Client: Which surface of the target does the binder cover?

Consultant: A long loop and the neighbouring strands of a Nudix hydrolase domain-containing protein from unclassified Gammaproteobacteria. Every structure and binding verdict here comes from computation, not experiment.

Client: The target sequence is: MVERRRSCVFCLHENRLLAIELEDPTTRKRFWSLPGGAIEAGETASEAAIRETFEETGYRVQLTSRGFPTSYHFRWNCQTYDCTTYWFTAELKPTLPAVVDDATYLLKRQWLPWPKSDFLFSNNPAFNEAFERFSST

The starting 94-residue minibinder is: SREAKRELKAVMRRVIERLNARGRRSPELAIREFFAAVAEEGLLPYGEIAAFIVYNTFGSSFFGDREEFLRVLRAAMKAHYSDEEADRLAERVR

Co-folded model of the target and the binder:
Amino acid sequence: MVERRRSCVFCLHENRLLAIELEDPTTRKRFWSLPGGAIEAGETASEAAIRETFEETGYRVQLTSRGFPTSYHFRWNCQTYDCTTYWFTAELKPTLPAVVDDATYLLKRQWLPWPKSDFLFSNNPAFNEAFERFSST
Amino acid sequence: SREAKRELKAVMRRVIERLNARGRRSPELAIREFFAAVAEEGLLPYGEIAAFIVYNTFGSSFFGDREEFLRVLRAAMKAHYSDEEADRLAERVR
């Protein structure tokens, strides 16, 4: 099992959630996720959140919360990861999206109607915990 | 084809940079200016690659309204391609 620290961004704009569709390179299983990825050496969780969102979607965001961690196991490309993910809320910055470089595992980026599309994430316990936190008043 | 994709992405980056600098943040304007620049650079023969670059860059900016995205794409292409070819190319990114 491989340890992995990640950041993830929950960015709502006009009742739509910025999301990415991924494909596992080995199983070819497709699933929806939020922009995010590994925190690099010398990088804060906040910096990783902004960087990964830009790299994966071309959108620039401004974080609107301090990150909170969750822990879960995640299987990807025949490997099991022990993940700690830092979740942030964010606002979309008012720029055109950038051209995004190709990645074989990243099928598309899309603004999903929200909360109407929450079922796309309902079988992933990592997202369920985060989404409950974001929904609480 | 690989070189054409690289050149077309560079064209798109320049259009986006220019429009952002001017505060002109319309995806429709960006798509229109992209195809004008593609024509100016002699890259119209690579229209299928150009259309995929538009989809990959701006498809999400229509917030799931795929009909509006395709309408905007077709309109921008019809300034430079025949109606039949514009419709064919737009259909391939459907």

Consultant: Mutations always refer to the binder. Each variant is made from, and compared with, the template, meaning the best design so far.

Client: Evaluate the effect of K5→L, T57→I and F58→W on affinity.

Consultant: Predicted affinity decreases. Leucine cannot keep K5's salt bridge to target D102. I57 only grazes target V99, where threonine rested, and W58 retains target P97 but loses L96. Hydrogen bonds to target R109 and Y59 also go, so the added hydrophobicity seems poor compensation.

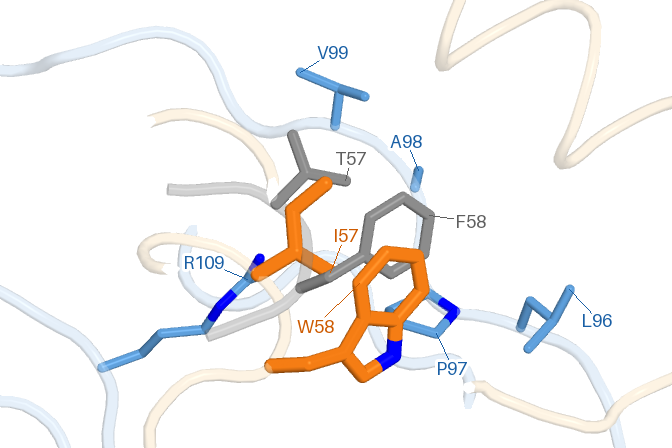
T57→I and F58→W near target L96, P97 and V99, with old side chains gray, new ones orange and target residues blue. The close-ups each come from a single predicted structure, whose polar contacts are dashed; the discussion ignores those that don't recur across predictions.

Client: Do N20→Q, R25→Y and T57→Y help or hurt?

Consultant: They hurt badly in the prediction, leaving no reliable binding mode. In the template, N20 and R25 hydrogen-bond to the target backbone at L96 and P94. Tyrosine may be too large for T57's place against target V99, but blame cannot be assigned.

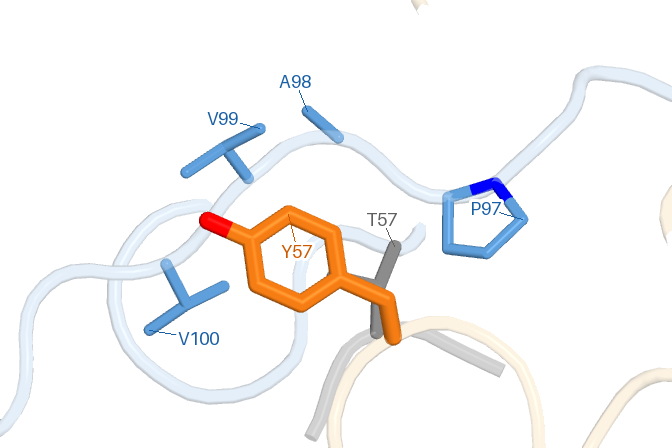
T57→Y beside target P97, A98 and V99.

Client: Is the version with R24→M, A30→S and F63→R a better binder?

Consultant: No, it is predicted to be much poorer. F63 lies against target H13, R16 and W111. Arginine keeps R16 and gains a salt bridge to target E14, but abandons the two rings. Polar S30 loosens the contact with target L96, while position 24 stays marginal. The lost packing probably outweighs the new charge pair.

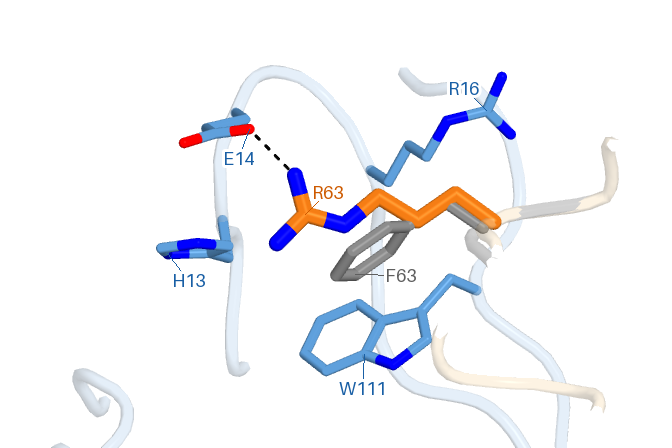
F63→R among target H13, E14, R16 and W111.

Client: Suppose someone swaps in K5→R, R24→K and F58→M. Is that an upgrade?

Consultant: No, the prediction is more of a wash. R5 preserves the salt bridge to target D102, K24 remains peripheral, and flexible, nonpolar methionine covers target L96 and P97 as phenylalanine does. The template stays.

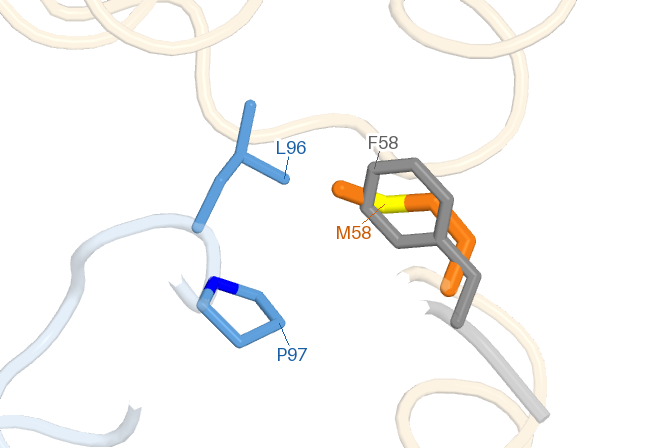
F58→M next to target L96 and P97.

Client: How would you characterise the impact of F58→T, S60→Q and F63→A on the bound state?

Consultant: The modelled bound state is severely destabilised, with no dependable docking. The mutations remove the rings covering target L96, P97 and W111, plus the serine bonded to target Y59. Threonine and alanine are probably too small to replace that surface.

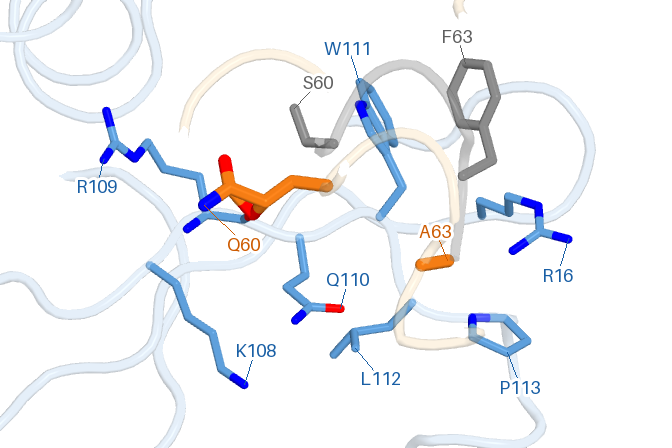
S60→Q and F63→A near target R16, Q110 and W111.

Client: What do N20→Q, N56→G and T57→N do to affinity?

Consultant: Predicted affinity falls sharply, and the contacts do not explain it well. Q20 and G56 keep their hydrogen bonds to target L96 and R109, while N57 adds bonds to R109 and the target's P97 backbone. However, F58 loses target L96, and glycine may weaken the binder's third helix.

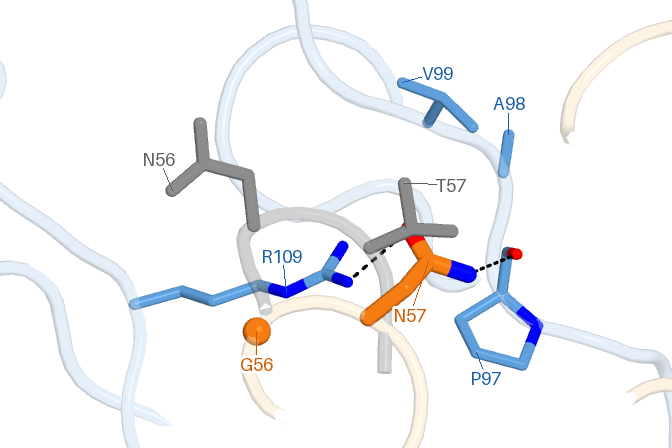
T57→N and N56→G by target P97, V99 and R109.

Client: Would N20→V, A30→F and S61→L help or hurt?

Consultant: They are predicted to hurt greatly, and no credible complex emerges. Valine and leucine cannot make the side-chain hydrogen bonds of N20 to target L96 and S61 to target Y59. Phenylalanine may also crowd L96, which little A30 already touches.

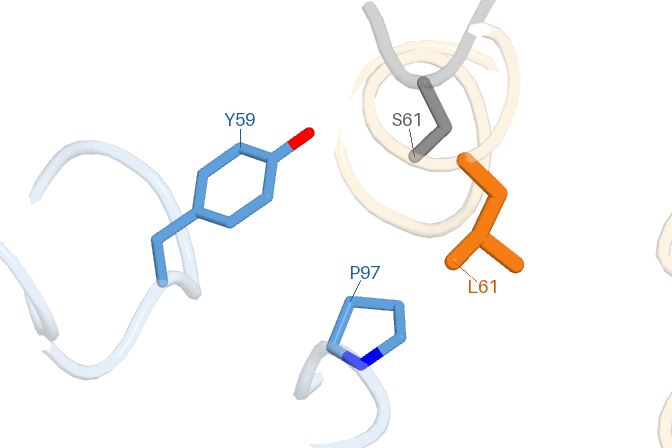
S61→L near target Y59 and P97.

Client: Does the variant with M12→L, R25→V and D65→N bind better?

Consultant: Yes, it is the better binder by prediction and becomes the template. L12 keeps methionine's contact with target V99. V25 stays against target T95 but gives up arginine's L96 contact and P94 hydrogen bond, and position 65 makes no lasting contact either way. Compact nonpolar side chains may suit this loop, but the contacts do not account for the gain.

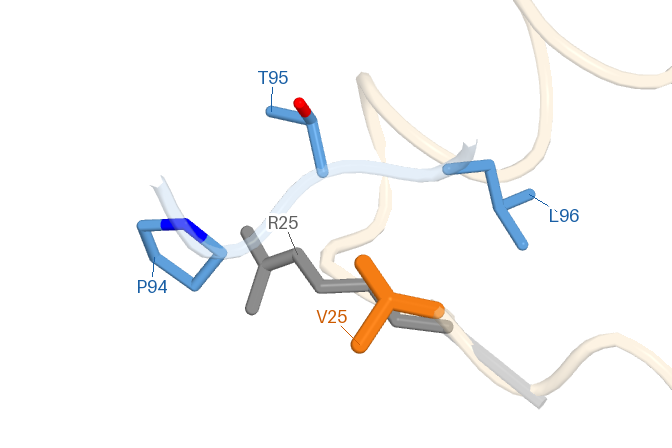
R25→V alongside target P94, T95 and L96.

Client: Suppose A21→R, E40→R and M77→L go in. An upgrade?

Consultant: No, the computed result is about level, so the template stands. None of these positions steadily touches the target before or after, which probably explains why even a charge reversal passes unnoticed.

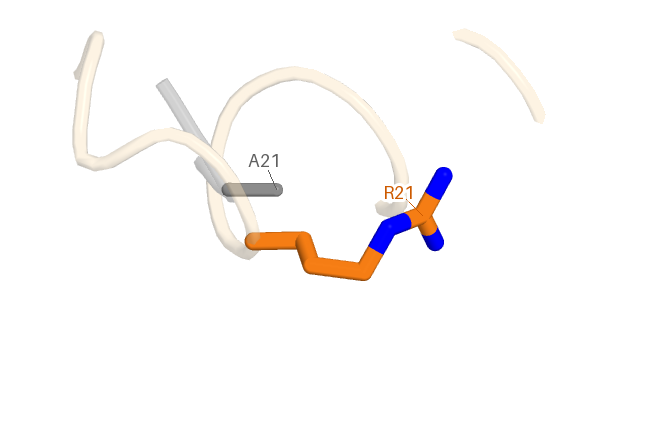
A21→R, with no target residue close enough to draw.

Client: How do P27→K, N56→G and F63→D affect the bound state?

Consultant: It is predicted to be destabilised. D63 keeps the main-chain bond to target R16, but loses the ring's packing and puts negative charge beside target E14, where repulsion is likely. K27 and G56 only brush target L96 and R109, and the hydrogen bonds to target Y59 disappear.

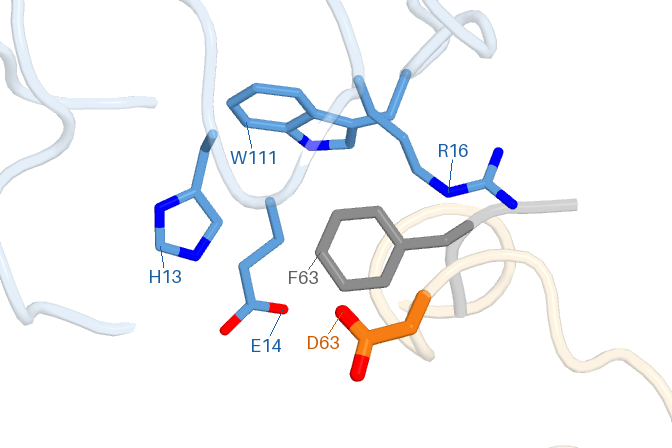
F63→D among target H13, E14, R16 and W111.

Client: Evaluate I16→V, L19→V and S60→P for affinity.

Consultant: Expected affinity decreases. Both valines touch target L96, but proline lacks the hydroxyl that bonds S60 to target Y59. It may also distort the third helix, making it the likeliest cause.

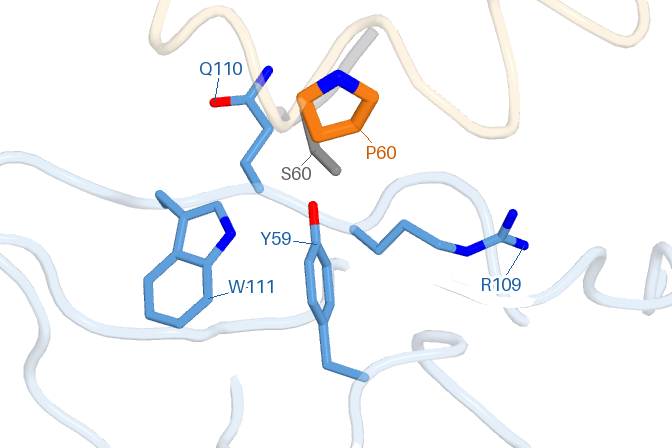
S60→P near target Y59, R109 and W111.

Client: Do T57→N, S60→D and R94→Q help or hurt?

Consultant: They help, according to the prediction, and this is the new template. N57 keeps threonine's contacts with target V99 and R109 and adds a hydrogen bond to the target's P97 backbone. D60 trades target Y59 for packing against Q110 and W111 and a bond to W111's backbone. Binder position 94 stays off the interface, and K5's salt bridge goes. Short polar side chains seem suited to this exposed backbone, though neither is isolated. T57→N also appears in an earlier losing variant, so its companions matter.

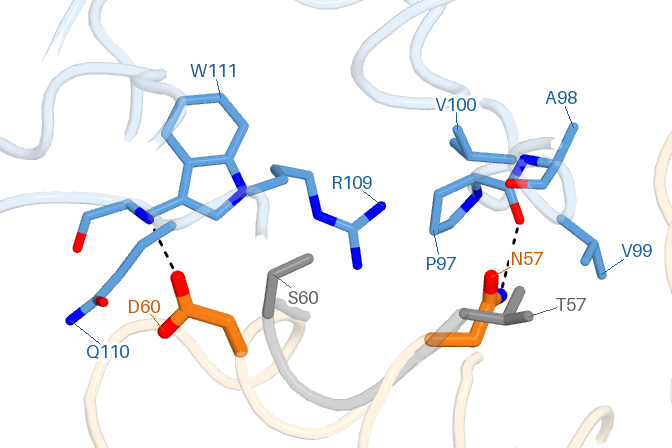
T57→N and S60→D with target P97, V99, Q110 and W111.

Client: Is the version with L12→N, N57→K and F58→W stronger?

Consultant: No, it is predicted to be far weaker, without a trustworthy placement. N12 brings a polar group to target V99, and K57 brings positive charge near target R109. Tryptophan features in a second losing variant, perhaps being too bulky for target L96 and P97.

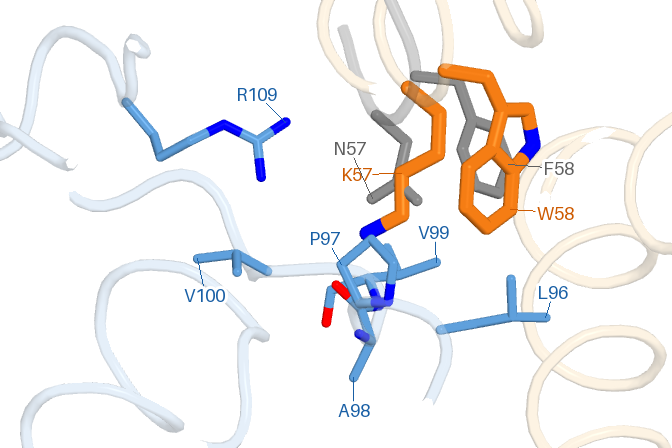
N57→K and F58→W near target L96, P97 and R109.

Client: Would swapping in L19→I, D60→S and F63→H be an upgrade?

Consultant: No, a large predicted downgrade. I19 still meets target L96, though A30 loses it. S60 keeps the backbone bond to target W111 without aspartate's packing, and H63 holds target R16 and W111 but loses H13 and E14. A smaller, more polar ring seems an inadequate substitute.

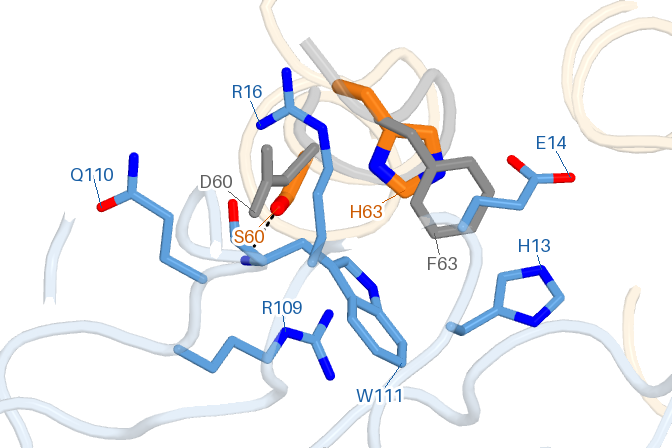
F63→H and D60→S by target H13, R16 and W111.

Client: Characterise the bound state with N20→Q, N56→E and D60→M.

Consultant: It is destabilised in the model. M60 spreads across target Y59 and R109 through W111 but forfeits the W111 backbone bond. Q20 keeps its bond to target L96 yet loses T95. E56 merely skims target R109, and N57's bond to that residue goes. Broader contact apparently cannot replace well-placed hydrogen bonds.

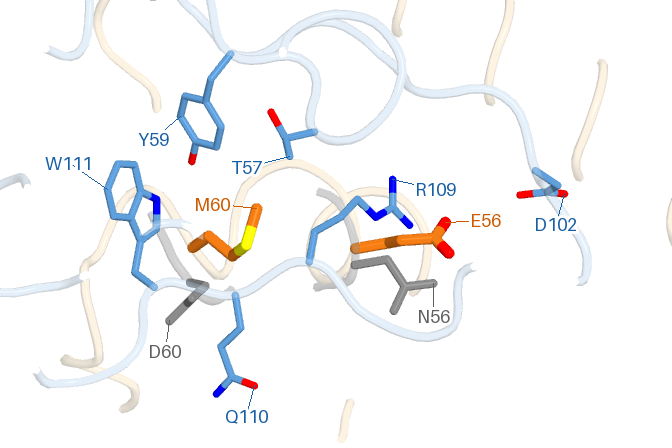
D60→M and N56→E near target Y59, R109 and W111.

Client: What is the effect of V11→I, N20→E and A21→R on affinity?

Consultant: Predicted affinity drops steeply. E20 retains a backbone bond to target L96 but loses asparagine's packing with T95 and L96. Positions 11 and 21 stay off the interface, and A21→R is part of an earlier neutral variant, so suspicion falls on the longer, charged glutamate.

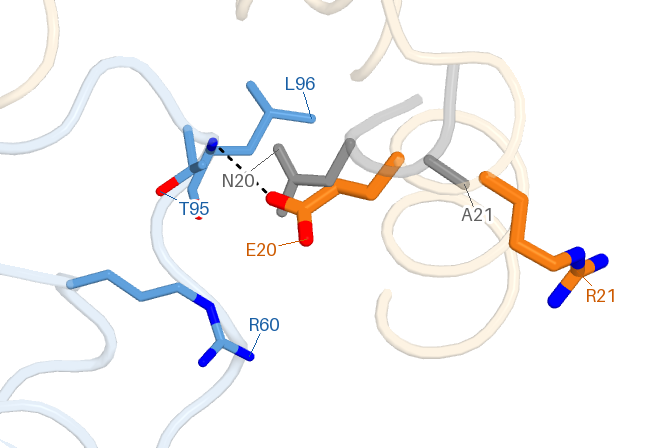
N20→E and A21→R near target T95 and L96.

Client: Do I16→W, V25→Q and D60→F help or hurt?

Consultant: The prediction says they hurt heavily, with no convincing bound arrangement. Binder I16 and V25 fit against the target's P94 to P97 stretch, where tryptophan may be too big and glutamine too polar. Phenylalanine's side chain cannot reproduce D60's bond to target W111.

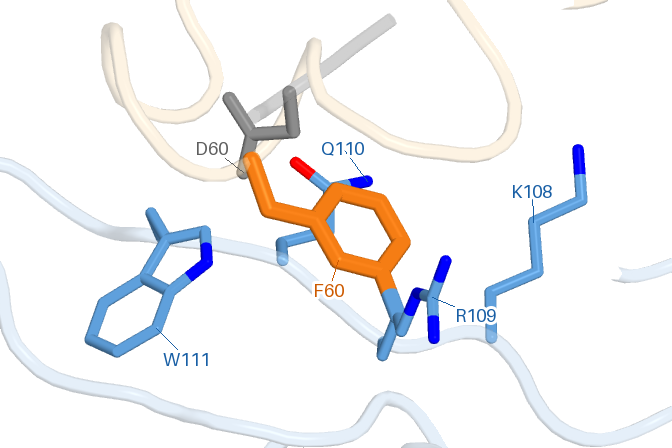
D60→F beside target R109, Q110 and W111.

Client: Is the variant with R13→Y, I16→Q and D60→T a better binder?

Consultant: No, it is computed to be much poorer and finds no settled position. Tyrosine cannot keep binder R13's salt bridge to target D101, glutamine replaces a nonpolar contact with target P97, and threonine changes the group bonded to target W111. Any could contribute.

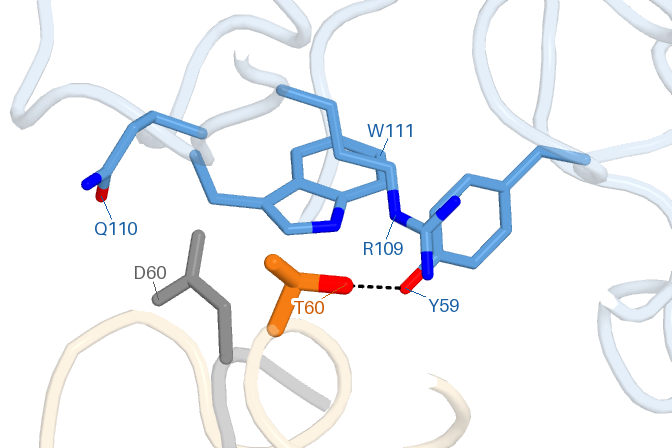
D60→T near target Y59, Q110 and W111.

Client: Which design is best overall?

Consultant: The one carrying M12→L, R25→V, T57→N, S60→D, D65→N and R94→Q. It has a confidently modelled interface and is predicted to bind better than the start.

Its sequence is: SREAKRELKAVLRRVIERLNARGRVSPELAIREFFAAVAEEGLLPYGEIAAFIVYNNFGDSFFGNREEFLRVLRAAMKAHYSDEEADRLAERVQ

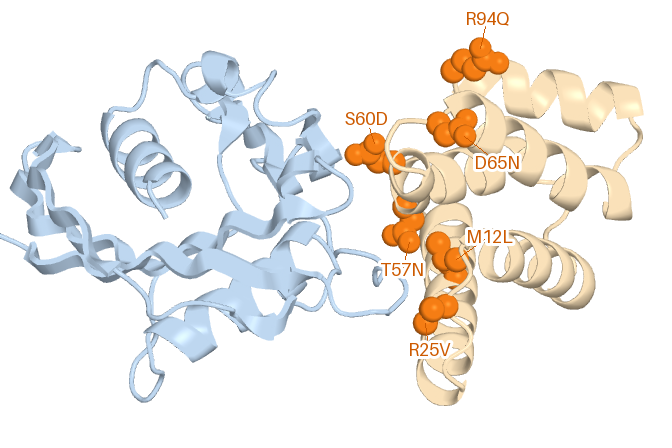
The final complex, with the target pale blue, the binder pale orange and side chains that differ from the start as orange spheres.

Client: So what does this target want from a binder?

Consultant: The predictions favour modest nonpolar side chains along the target's P94 to V99 loop: binder L12, I16, L19, V25, P27 and A30, with phenylalanine or methionine at 58. They favour short polar residues facing target backbone, with N20 at L96, N57 at P97 and D60 at W111. Binder R13 pairs with target D101, S61 bonds to target Y59, and F63 covers target H13, R16 and W111. Every variant replacing N20 or F63 fares worse.

They disfavour large new aromatics along the loop, charge at 20 or 63, and glycine or proline in the third helix. Because the mutations come in groups, these preferences remain inferences.